# Side-chain swaps in a nanobody against a CRM domain-containing protein

The target is a CRM domain-containing protein from the FCB group of bacteria.

Target sequence: MSDLTSKQRAHLRGLAHPLKPTVHIGKEGVTDAAVDNLLETLAGSELVKVRVLEAAPQSAKATAHALAAKVADAVVIQVMGRNVTLYRPDPDEPEIRLPR

Starting nanobody, numbered sequentially rather than by an antibody scheme: QVQLVESGGGSVQAGGSLRLSCAASGTRYPFRVMGWFRQAPGKEREGVAALRTKKGTTYYADSVKGRFTVSLDNAKNTVYLQMNSLKPEDTALYYCAATFDTLRNELEPSEYRYWGQGTQVTVSA

The two are predicted to dock like this:
């Protein structure tokens, strides 16, 4: 899929707002285990909210970048405080309809 | 925590059949792709057969087309490889592999994240 437009990103942020974090990054940071957990969670949902705990070695922004670099096709939609929202669409059967 | 466990390997005469199984555990979600790979002594690991779990699309190496069939039991998150008309050149250590990632080539080993420990298949002339 092409890059997301501003309108599409705003739509995704709206969908992500009520989500609770289901992946947590703690004092060990972005480990292979954390990436595996994120991938598993993304297999169940195209939008995932990640909580970067205070003990984490990197900022929420740096953590978001590191996660996206390790997960193919994942896009950082928002970093707000210590919450990171990642989006990875199913290329065959997307669940989320993006606005034009 | 994801585990892939292969079974069904063994020794068989040329022309015989074997059925491999790969049970996946340690995840609540189905993998996007599951596949079978093999490595003979002195050779690089190569793709044998793969299956996209959602649509059921199958992929086969040219060397096994018509002889091998990959299938999936979605309820048990278990992939199978039915190997018929076996030849001595099919002798190898067979690995199950899986991923949640998107792939460009379902038979490319480097694109798979999770691997089993392998099961030996030996085909005698």
């Amino acid at each position: 899929m092409s890059d997301l437009t501003s309108k599409q990103r705003a739509h995704l942020r709206g969908l992500a707002h009520p989500l609770k974090p289901t992946v947590h990054i703690g004092k060990e940071g972005v480990t292979d285990a954390a990436v595996d957990n994120l991938l598993e969670t993304l297999a169940g949902s195209e939008l995932v909210k990640v909580r970067v705990l205070e003990a984490a070695p990197q900022s929420a922004k740096a953590t978001a970048h590191a996660l996206a670099a390790k997960v193919a096709d994942a896009v950082v939609i928002q970093v707000m405080g210590r919450n990171v929202t990642l989006y990875r669409p199913d290329p065959d059967e997307p669940e989320i309809r993006l606005p034009r | 925590q994801v585990q892939l466990v292969e079974s069904g390997g063994g020794s068989v005469q040329a022309g015989g059949s074997l059925r491999l199984s790969c049970a996946a555990s340690g995840t609540r979600y189905p993998f996007r792709v599951m596949g079978w790979f093999r490595q003979a002594p002195g050779k690089e690991r190569e793709g044998v057969a793969a299956l996209r779990t959602k649509k059921g699309t199958t992929y086969y190496a040219d060397s096994v087309k018509g002889r091998f069939t990959v299938s999936l039991d979605n309820a048990k998150n278990t992939v199978y490889l039915q190997m018929n008309s076996l030849k001595p050149e099919d002798t190898a250590l067979y690995y199950c592999a899986a991923t949640f990632d998107t792939l460009r080539n379902e038979l490319e080993p480097s694109e798979y994240r999770y691997w089993g420990q392998g099961t030996q298949v030996t085909v005698s002339a």

All structures here are predicted, and every statement about binding is computed from them rather than measured.

## CDR3 and CDR1 at the target's helix

The first variant swaps F100->N in the binder's CDR3, and predicted engagement of the target stays about the same. F100 rests on the target's helical residues L39, E40 and A43, and its backbone hydrogen-bonds to target R88. The smaller, polar asparagine keeps all of this except the packing on E40, while binder D101 loses its salt bridge to R88. Neither loss seems to matter much, and the starting design remains the running best.

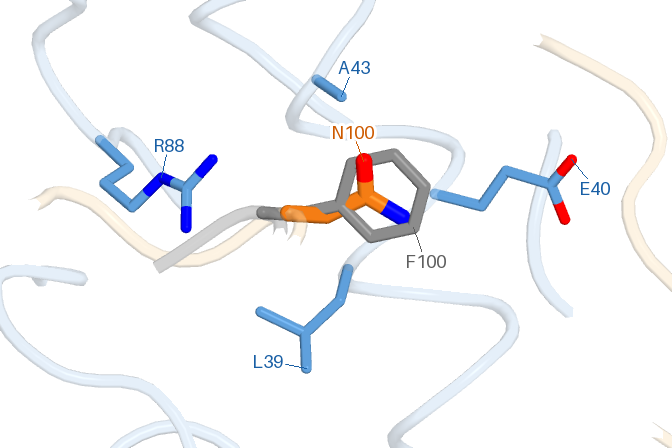
F100->N beside target L39, E40, A43 and R88, with the old side chain in gray, the new one in orange and the target's residues in blue. Dashes in these pictures mark polar contacts in a single prediction; the discussion ignores those that don't recur across predictions.

With Y114->F in CDR3, the binder is predicted to bind worse. Y114 both packs against target D36 and hydrogen-bonds to it, whereas the variant has no reliably modelled pose. Phenylalanine is tyrosine without the hydroxyl, which suggests that the bond to the aspartate matters.

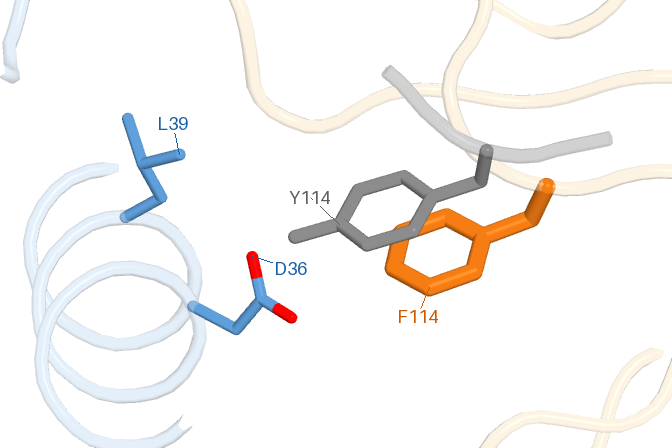
Y114->F near target D36 and L39.

The Y29->P variant, in CDR1, loses predicted affinity. Y29 lies across target E40, A43 and G44, and with proline the binder's placement becomes uncertain. Proline has little reach, lacks a backbone NH and restricts the loop's shape, any of which could unsettle this contact.

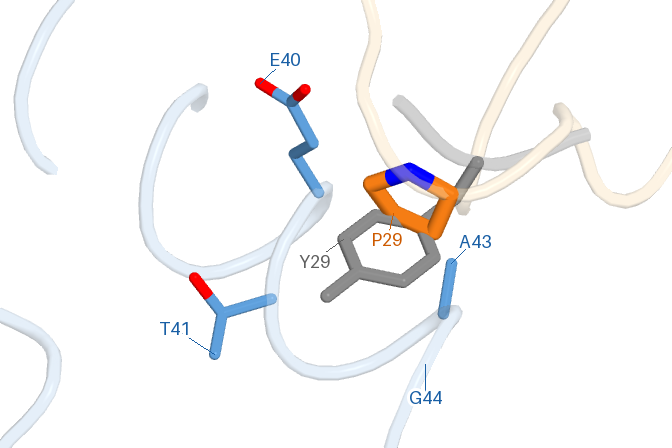
Y29->P near target E40, T41, A43 and G44.

In silico, the affinity of the T27->Y variant is on par with the running best. The CDR1 threonine hydrogen-bonds to target E40, while the tyrosine only grazes it, and binder Y114 loses its hydrogen bond to target D36. Position 27 appears tolerant, and that bond from Y114 may not be the whole reason tyrosine suits position 114. The swap is not kept.

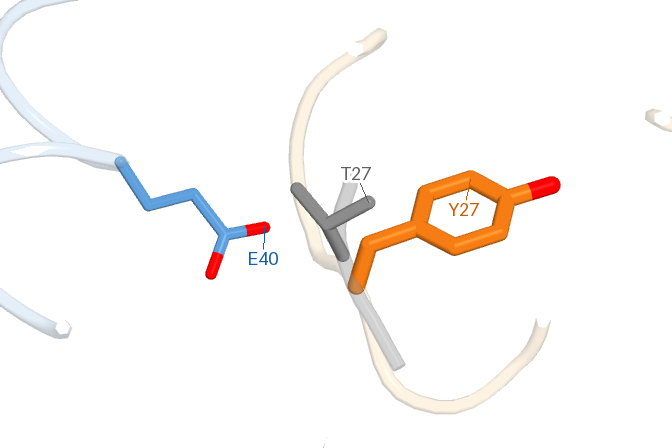
T27->Y beside target E40.

## CDR3 along the helix and the neighboring loop

Predicted engagement of the target wanes with F100->E. No dependable pose emerges to compare with the phenylalanine's packing on target L39, E40 and A43. A likely problem is the negative charge, placed against nonpolar side chains and next to the target's own E40, a cost that neutral asparagine avoids.

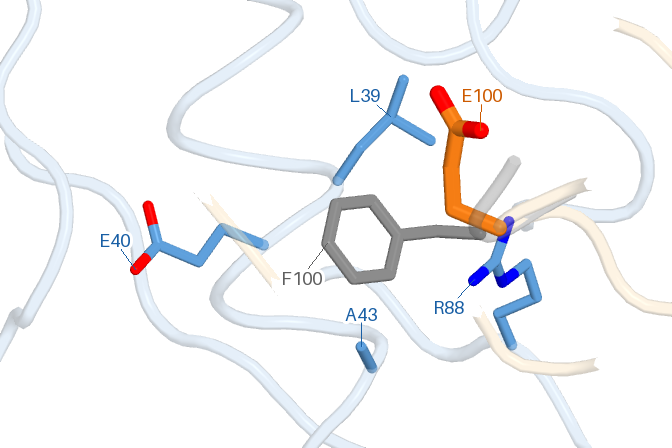
F100->E near target L39, E40, A43 and R88.

With F100->M in place, the binder is also expected to bind worse. Methionine is nonpolar but flexible, and it yields no trustworthy pose on the patch the ring covers. Hydrophobicity alone is apparently not enough, though the contacts do not explain why asparagine is tolerated and methionine is not.

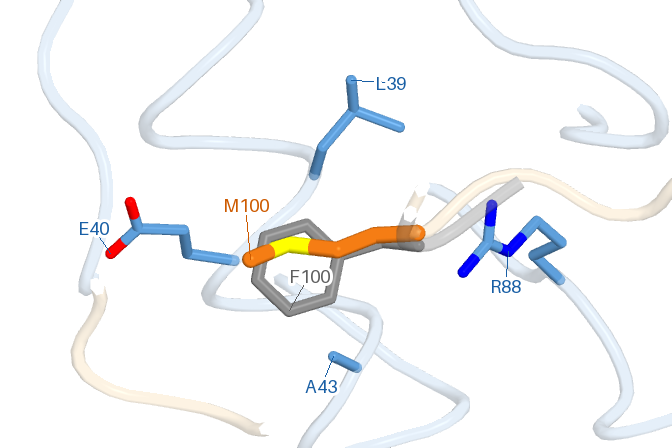
F100->M near target L39, E40, A43 and R88.

The T102->W variant loses modelled affinity. T102, in CDR3, hydrogen-bonds to target D73 and touches P91 in a target loop. Tryptophan leaves the complex without a well-defined arrangement, perhaps because its double ring is too bulky for this spot.

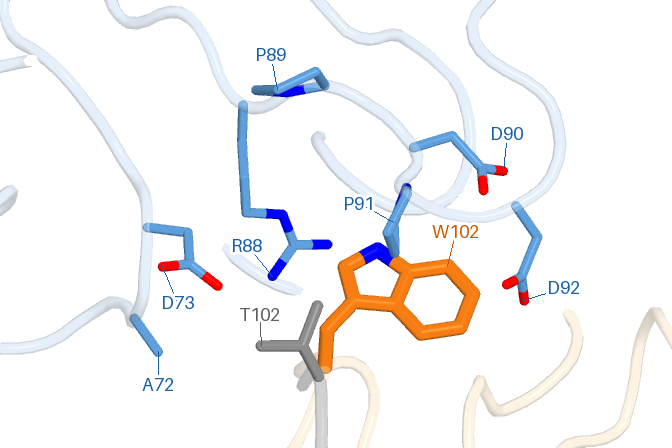
T102->W near target D73 and the loop from R88 to D92.

The computed affinity of the Y114->M variant declines relative to the running best. Methionine has neither the ring nor the hydroxyl that tyrosine presents to target D36, and the pose is again uncertain. Together with the phenylalanine result, this suggests that a purely nonpolar side chain is a poor partner for that acid.

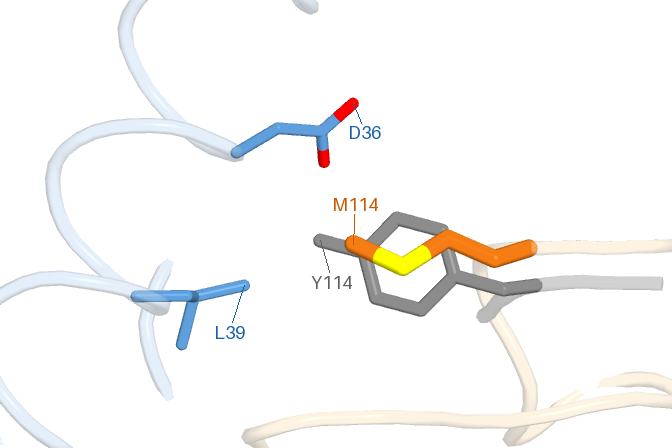
Y114->M near target D36 and L39.

With F100->W, predicted engagement of the target intensifies greatly. Tryptophan covers the same target residues as phenylalanine, L39, E40 and A43, and keeps the backbone hydrogen bond to R88. The salt bridge from binder D101 to R88 disappears, so it seems dispensable. The broad, rigid indole may cover the helix more fully than the other side chains tried, although the unchanged partners leave the size of the gain unexplained. This variant becomes the running best, and W100 is carried forward.

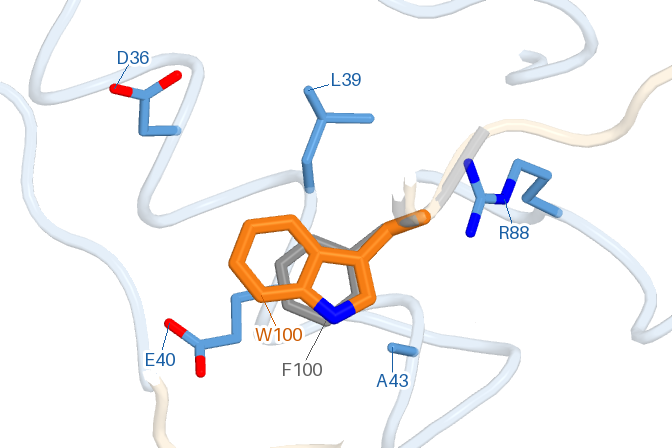
F100->W against target D36, L39, E40, A43 and R88.

## The binder's lysines and arginines

With K54->N in CDR2, the binder is predicted to bind about as well as the running best. K54 forms a salt bridge with target D90, and asparagine makes no lasting contact. Meanwhile binder K55 leaves target D92 and pairs with E93. Neighboring lysines may be able to cover for one another along this acidic loop. K54 is retained.

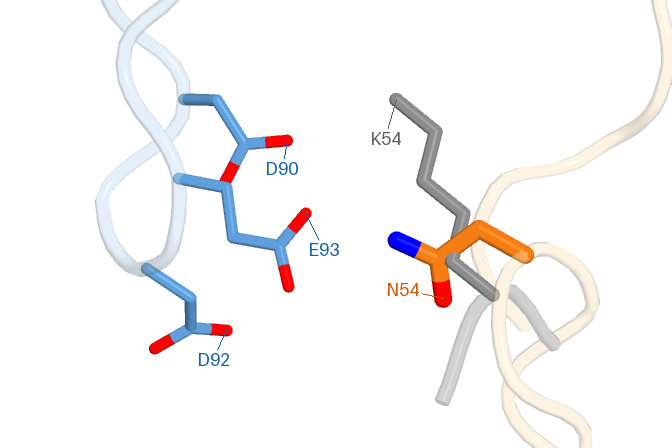
K54->N near target D90, D92 and E93.

The R113->K variant, in CDR3, loses predicted affinity. In the running best, R113 packs on target L39 and hydrogen-bonds to the backbone of target K70. Lysine gives up both for a salt bridge with target D36. Binder Y114 stops packing on that aspartate, and binder R52 comes to touch target D92. Positive charge alone evidently does not suffice, and arginine's reach and flat guanidinium group probably matter.

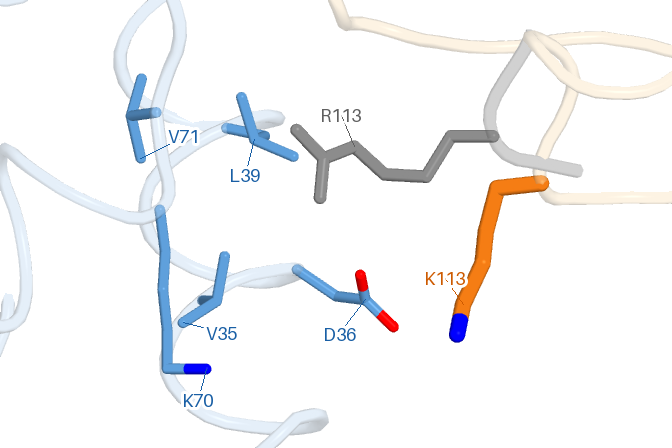
R113->K among target V35, D36, L39, K70 and V71.

In silico, affinity falls far below the running best with R28->I in CDR1. With W100 present, R28 hydrogen-bonds to target N37, including its backbone, and to T41, and forms a salt bridge with E40. It also packs on E40 and bonds to it through the binder's backbone. Isoleucine keeps only that packing and the backbone bond. The loss of all side-chain polar contacts on this polar stretch of helix is the likely cause.

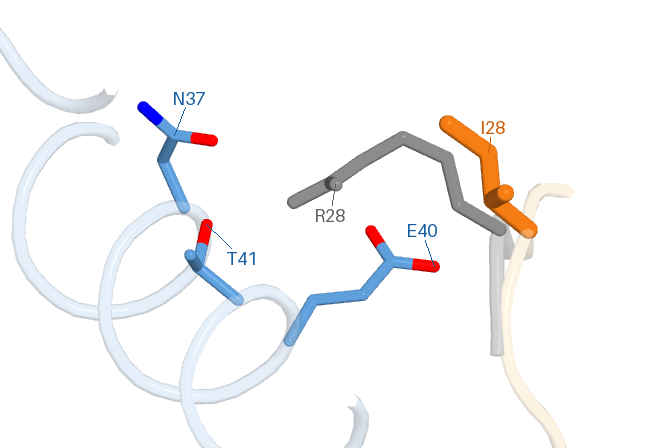
R28->I beside target N37, E40 and T41.

Modelled engagement of the target wanes sharply with R113->W. The arginine's contacts with target L39 and the K70 backbone give way to a pose too uncertain to interpret. As with lysine, the inference is that this site favors arginine's particular combination of length, shape and hydrogen-bond donors.

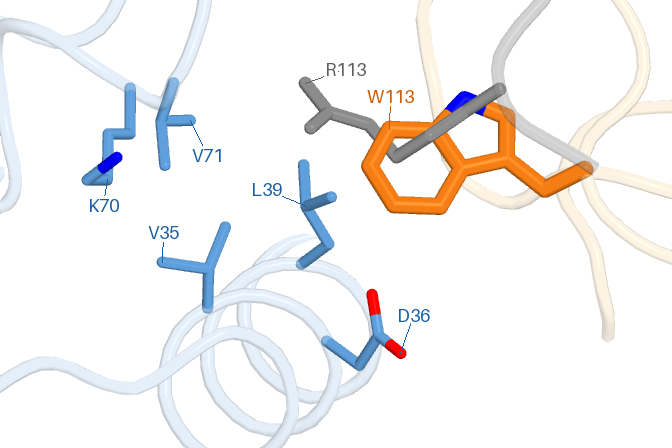
R113->W near target V35, D36, L39, K70 and V71.

## CDR1 on the helix and CDR3 on the loop

With R28->Y in place, the binder is predicted to bind better. Tyrosine gives up the salt bridge with target E40 and the bonds to N37, but keeps the backbone bond and packing at E40 and still hydrogen-bonds to T41. In CDR2, K55 moves from target D92 to a salt bridge with E93, and K54 loses its bridge to D90. Comparison with isoleucine suggests that reaching T41 with a polar group matters more than charge, and a rigid ring may do this at less cost than a flexible arginine. This is the new running best, carrying Y28 and W100.

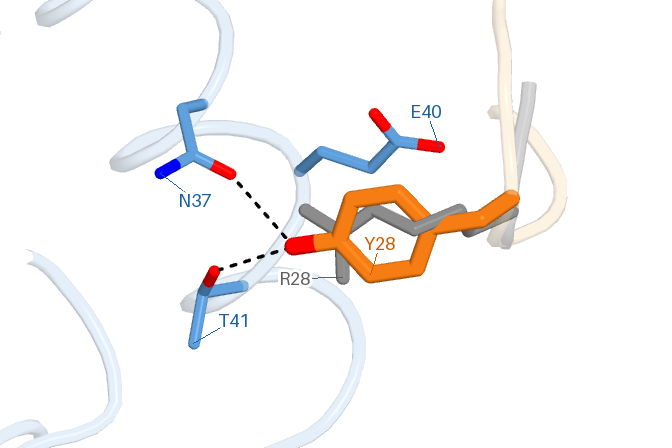
R28->Y beside target N37, E40 and T41.

The T102->F variant gains predicted affinity. In the running best, the threonine hydrogen-bonds to target D73 and packs on R88 and P91. Phenylalanine cannot make that bond, but spreads across D73, R88, P89, D90 and P91, while binder K55 loses its packing on target E93. The wider coverage plausibly outweighs the lost bond. A single ring may fit where tryptophan's double ring does not, although tryptophan was tried before the swaps at 28 and 100. F102 joins the running best.

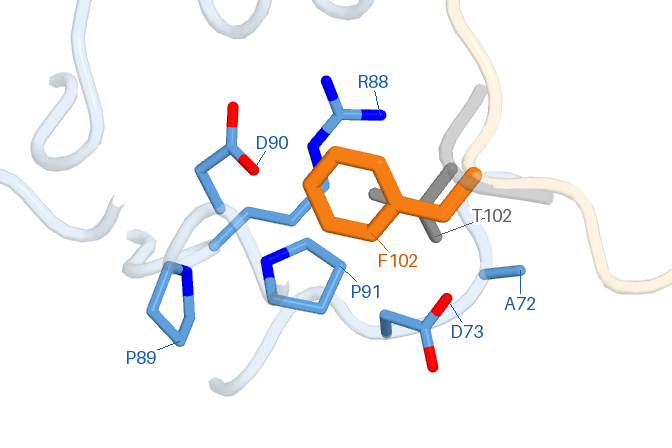
T102->F against target D73 and the loop from R88 to P91.

The computed affinity of the F102->E variant drops far below the running best. Of the ring's partners, glutamate touches only target P91, and it brings a negative charge near target D73 and D90. Elsewhere, binder R32 ends up close to the like-charged target R88, and binder K55 loses its salt bridge with E93. New bonds from binder Y29 to the target's A43 backbone and from binder K54 to D90 do not compensate. Lost packing and charge repulsion probably both contribute.

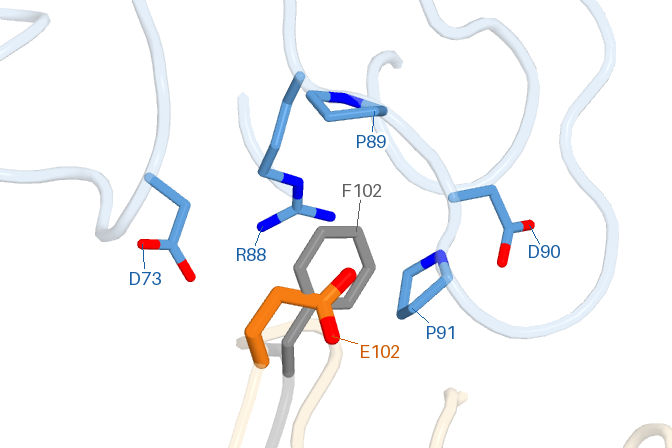
F102->E near target D73, R88, P89, D90 and P91.

Predicted engagement of the target weakens with Y28->N. Asparagine preserves the backbone hydrogen bond to target E40 but loses both the packing on E40 and the bond to T41. Polarity alone seems insufficient when the side chain is this short.

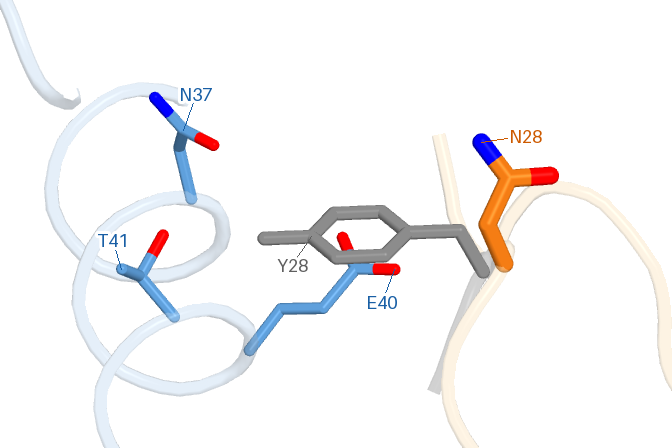
Y28->N beside target N37, E40 and T41.

With Y29->R, the binder is expected to bind about the same. Arginine packs on target E40, A43 and G44 as tyrosine does, and keeps the binder's backbone bond to E40. It adds a hydrogen bond to the backbone of E40, and binder K54 comes to touch target E93, without clear benefit. Unlike proline, both residues offer an extended side chain and an ordinary backbone, which may be what this position needs. Y29 stays.

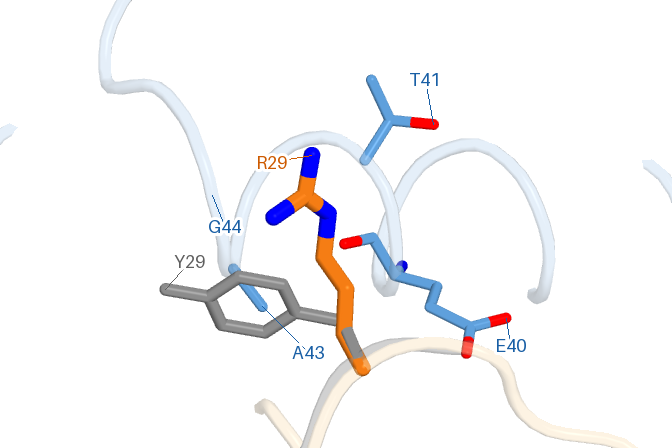
Y29->R against target E40, T41, A43 and G44.

## What the target favors

The best design overall carries R28->Y, F100->W and T102->F. It is predicted to bind far better than the starting nanobody, and its interface is modelled with confidence.

Final sequence: QVQLVESGGGSVQAGGSLRLSCAASGTYYPFRVMGWFRQAPGKEREGVAALRTKKGTTYYADSVKGRFTVSLDNAKNTVYLQMNSLKPEDTALYYCAATWDFLRNELEPSEYRYWGQGTQVTVSA

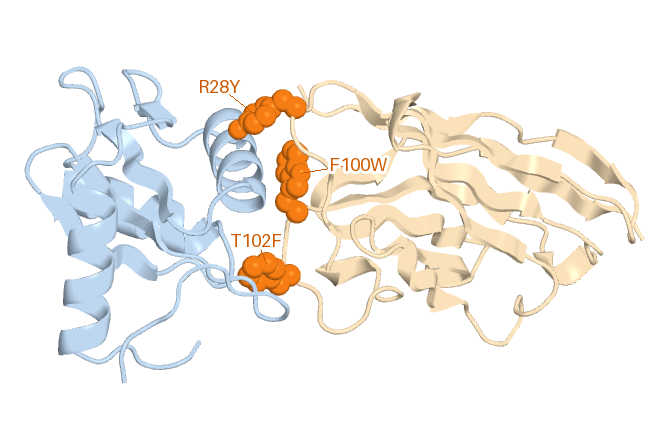
The whole final complex, with the target in pale blue, the binder in pale orange and the side chains that differ from the start as orange spheres.

The predictions favor aromatic side chains matched to their sites. Binder position 100 does best with tryptophan over target L39, E40 and A43, and position 102 with phenylalanine along the target's R88–P91 loop. Position 28 favors a long side chain that packs on target E40 and hydrogen-bonds to T41, with tyrosine ahead of arginine. Position 29 accepts tyrosine or arginine across target E40, A43 and G44.

They also favor keeping binder R113, against target L39 and the K70 backbone, and binder Y114, against target D36. Binder R32, R52, K54 and K55 complement the target's acidic D90, D92 and E93, but these pairings shift between variants, and K54 can be replaced by asparagine with little predicted change.

The choices the predictions disfavor are glutamate at binder positions 100 and 102, methionine at 100, tryptophan at 102, proline at 29, short or nonpolar side chains at 28, lysine or tryptophan at 113, and nonpolar replacements for the tyrosine at 114.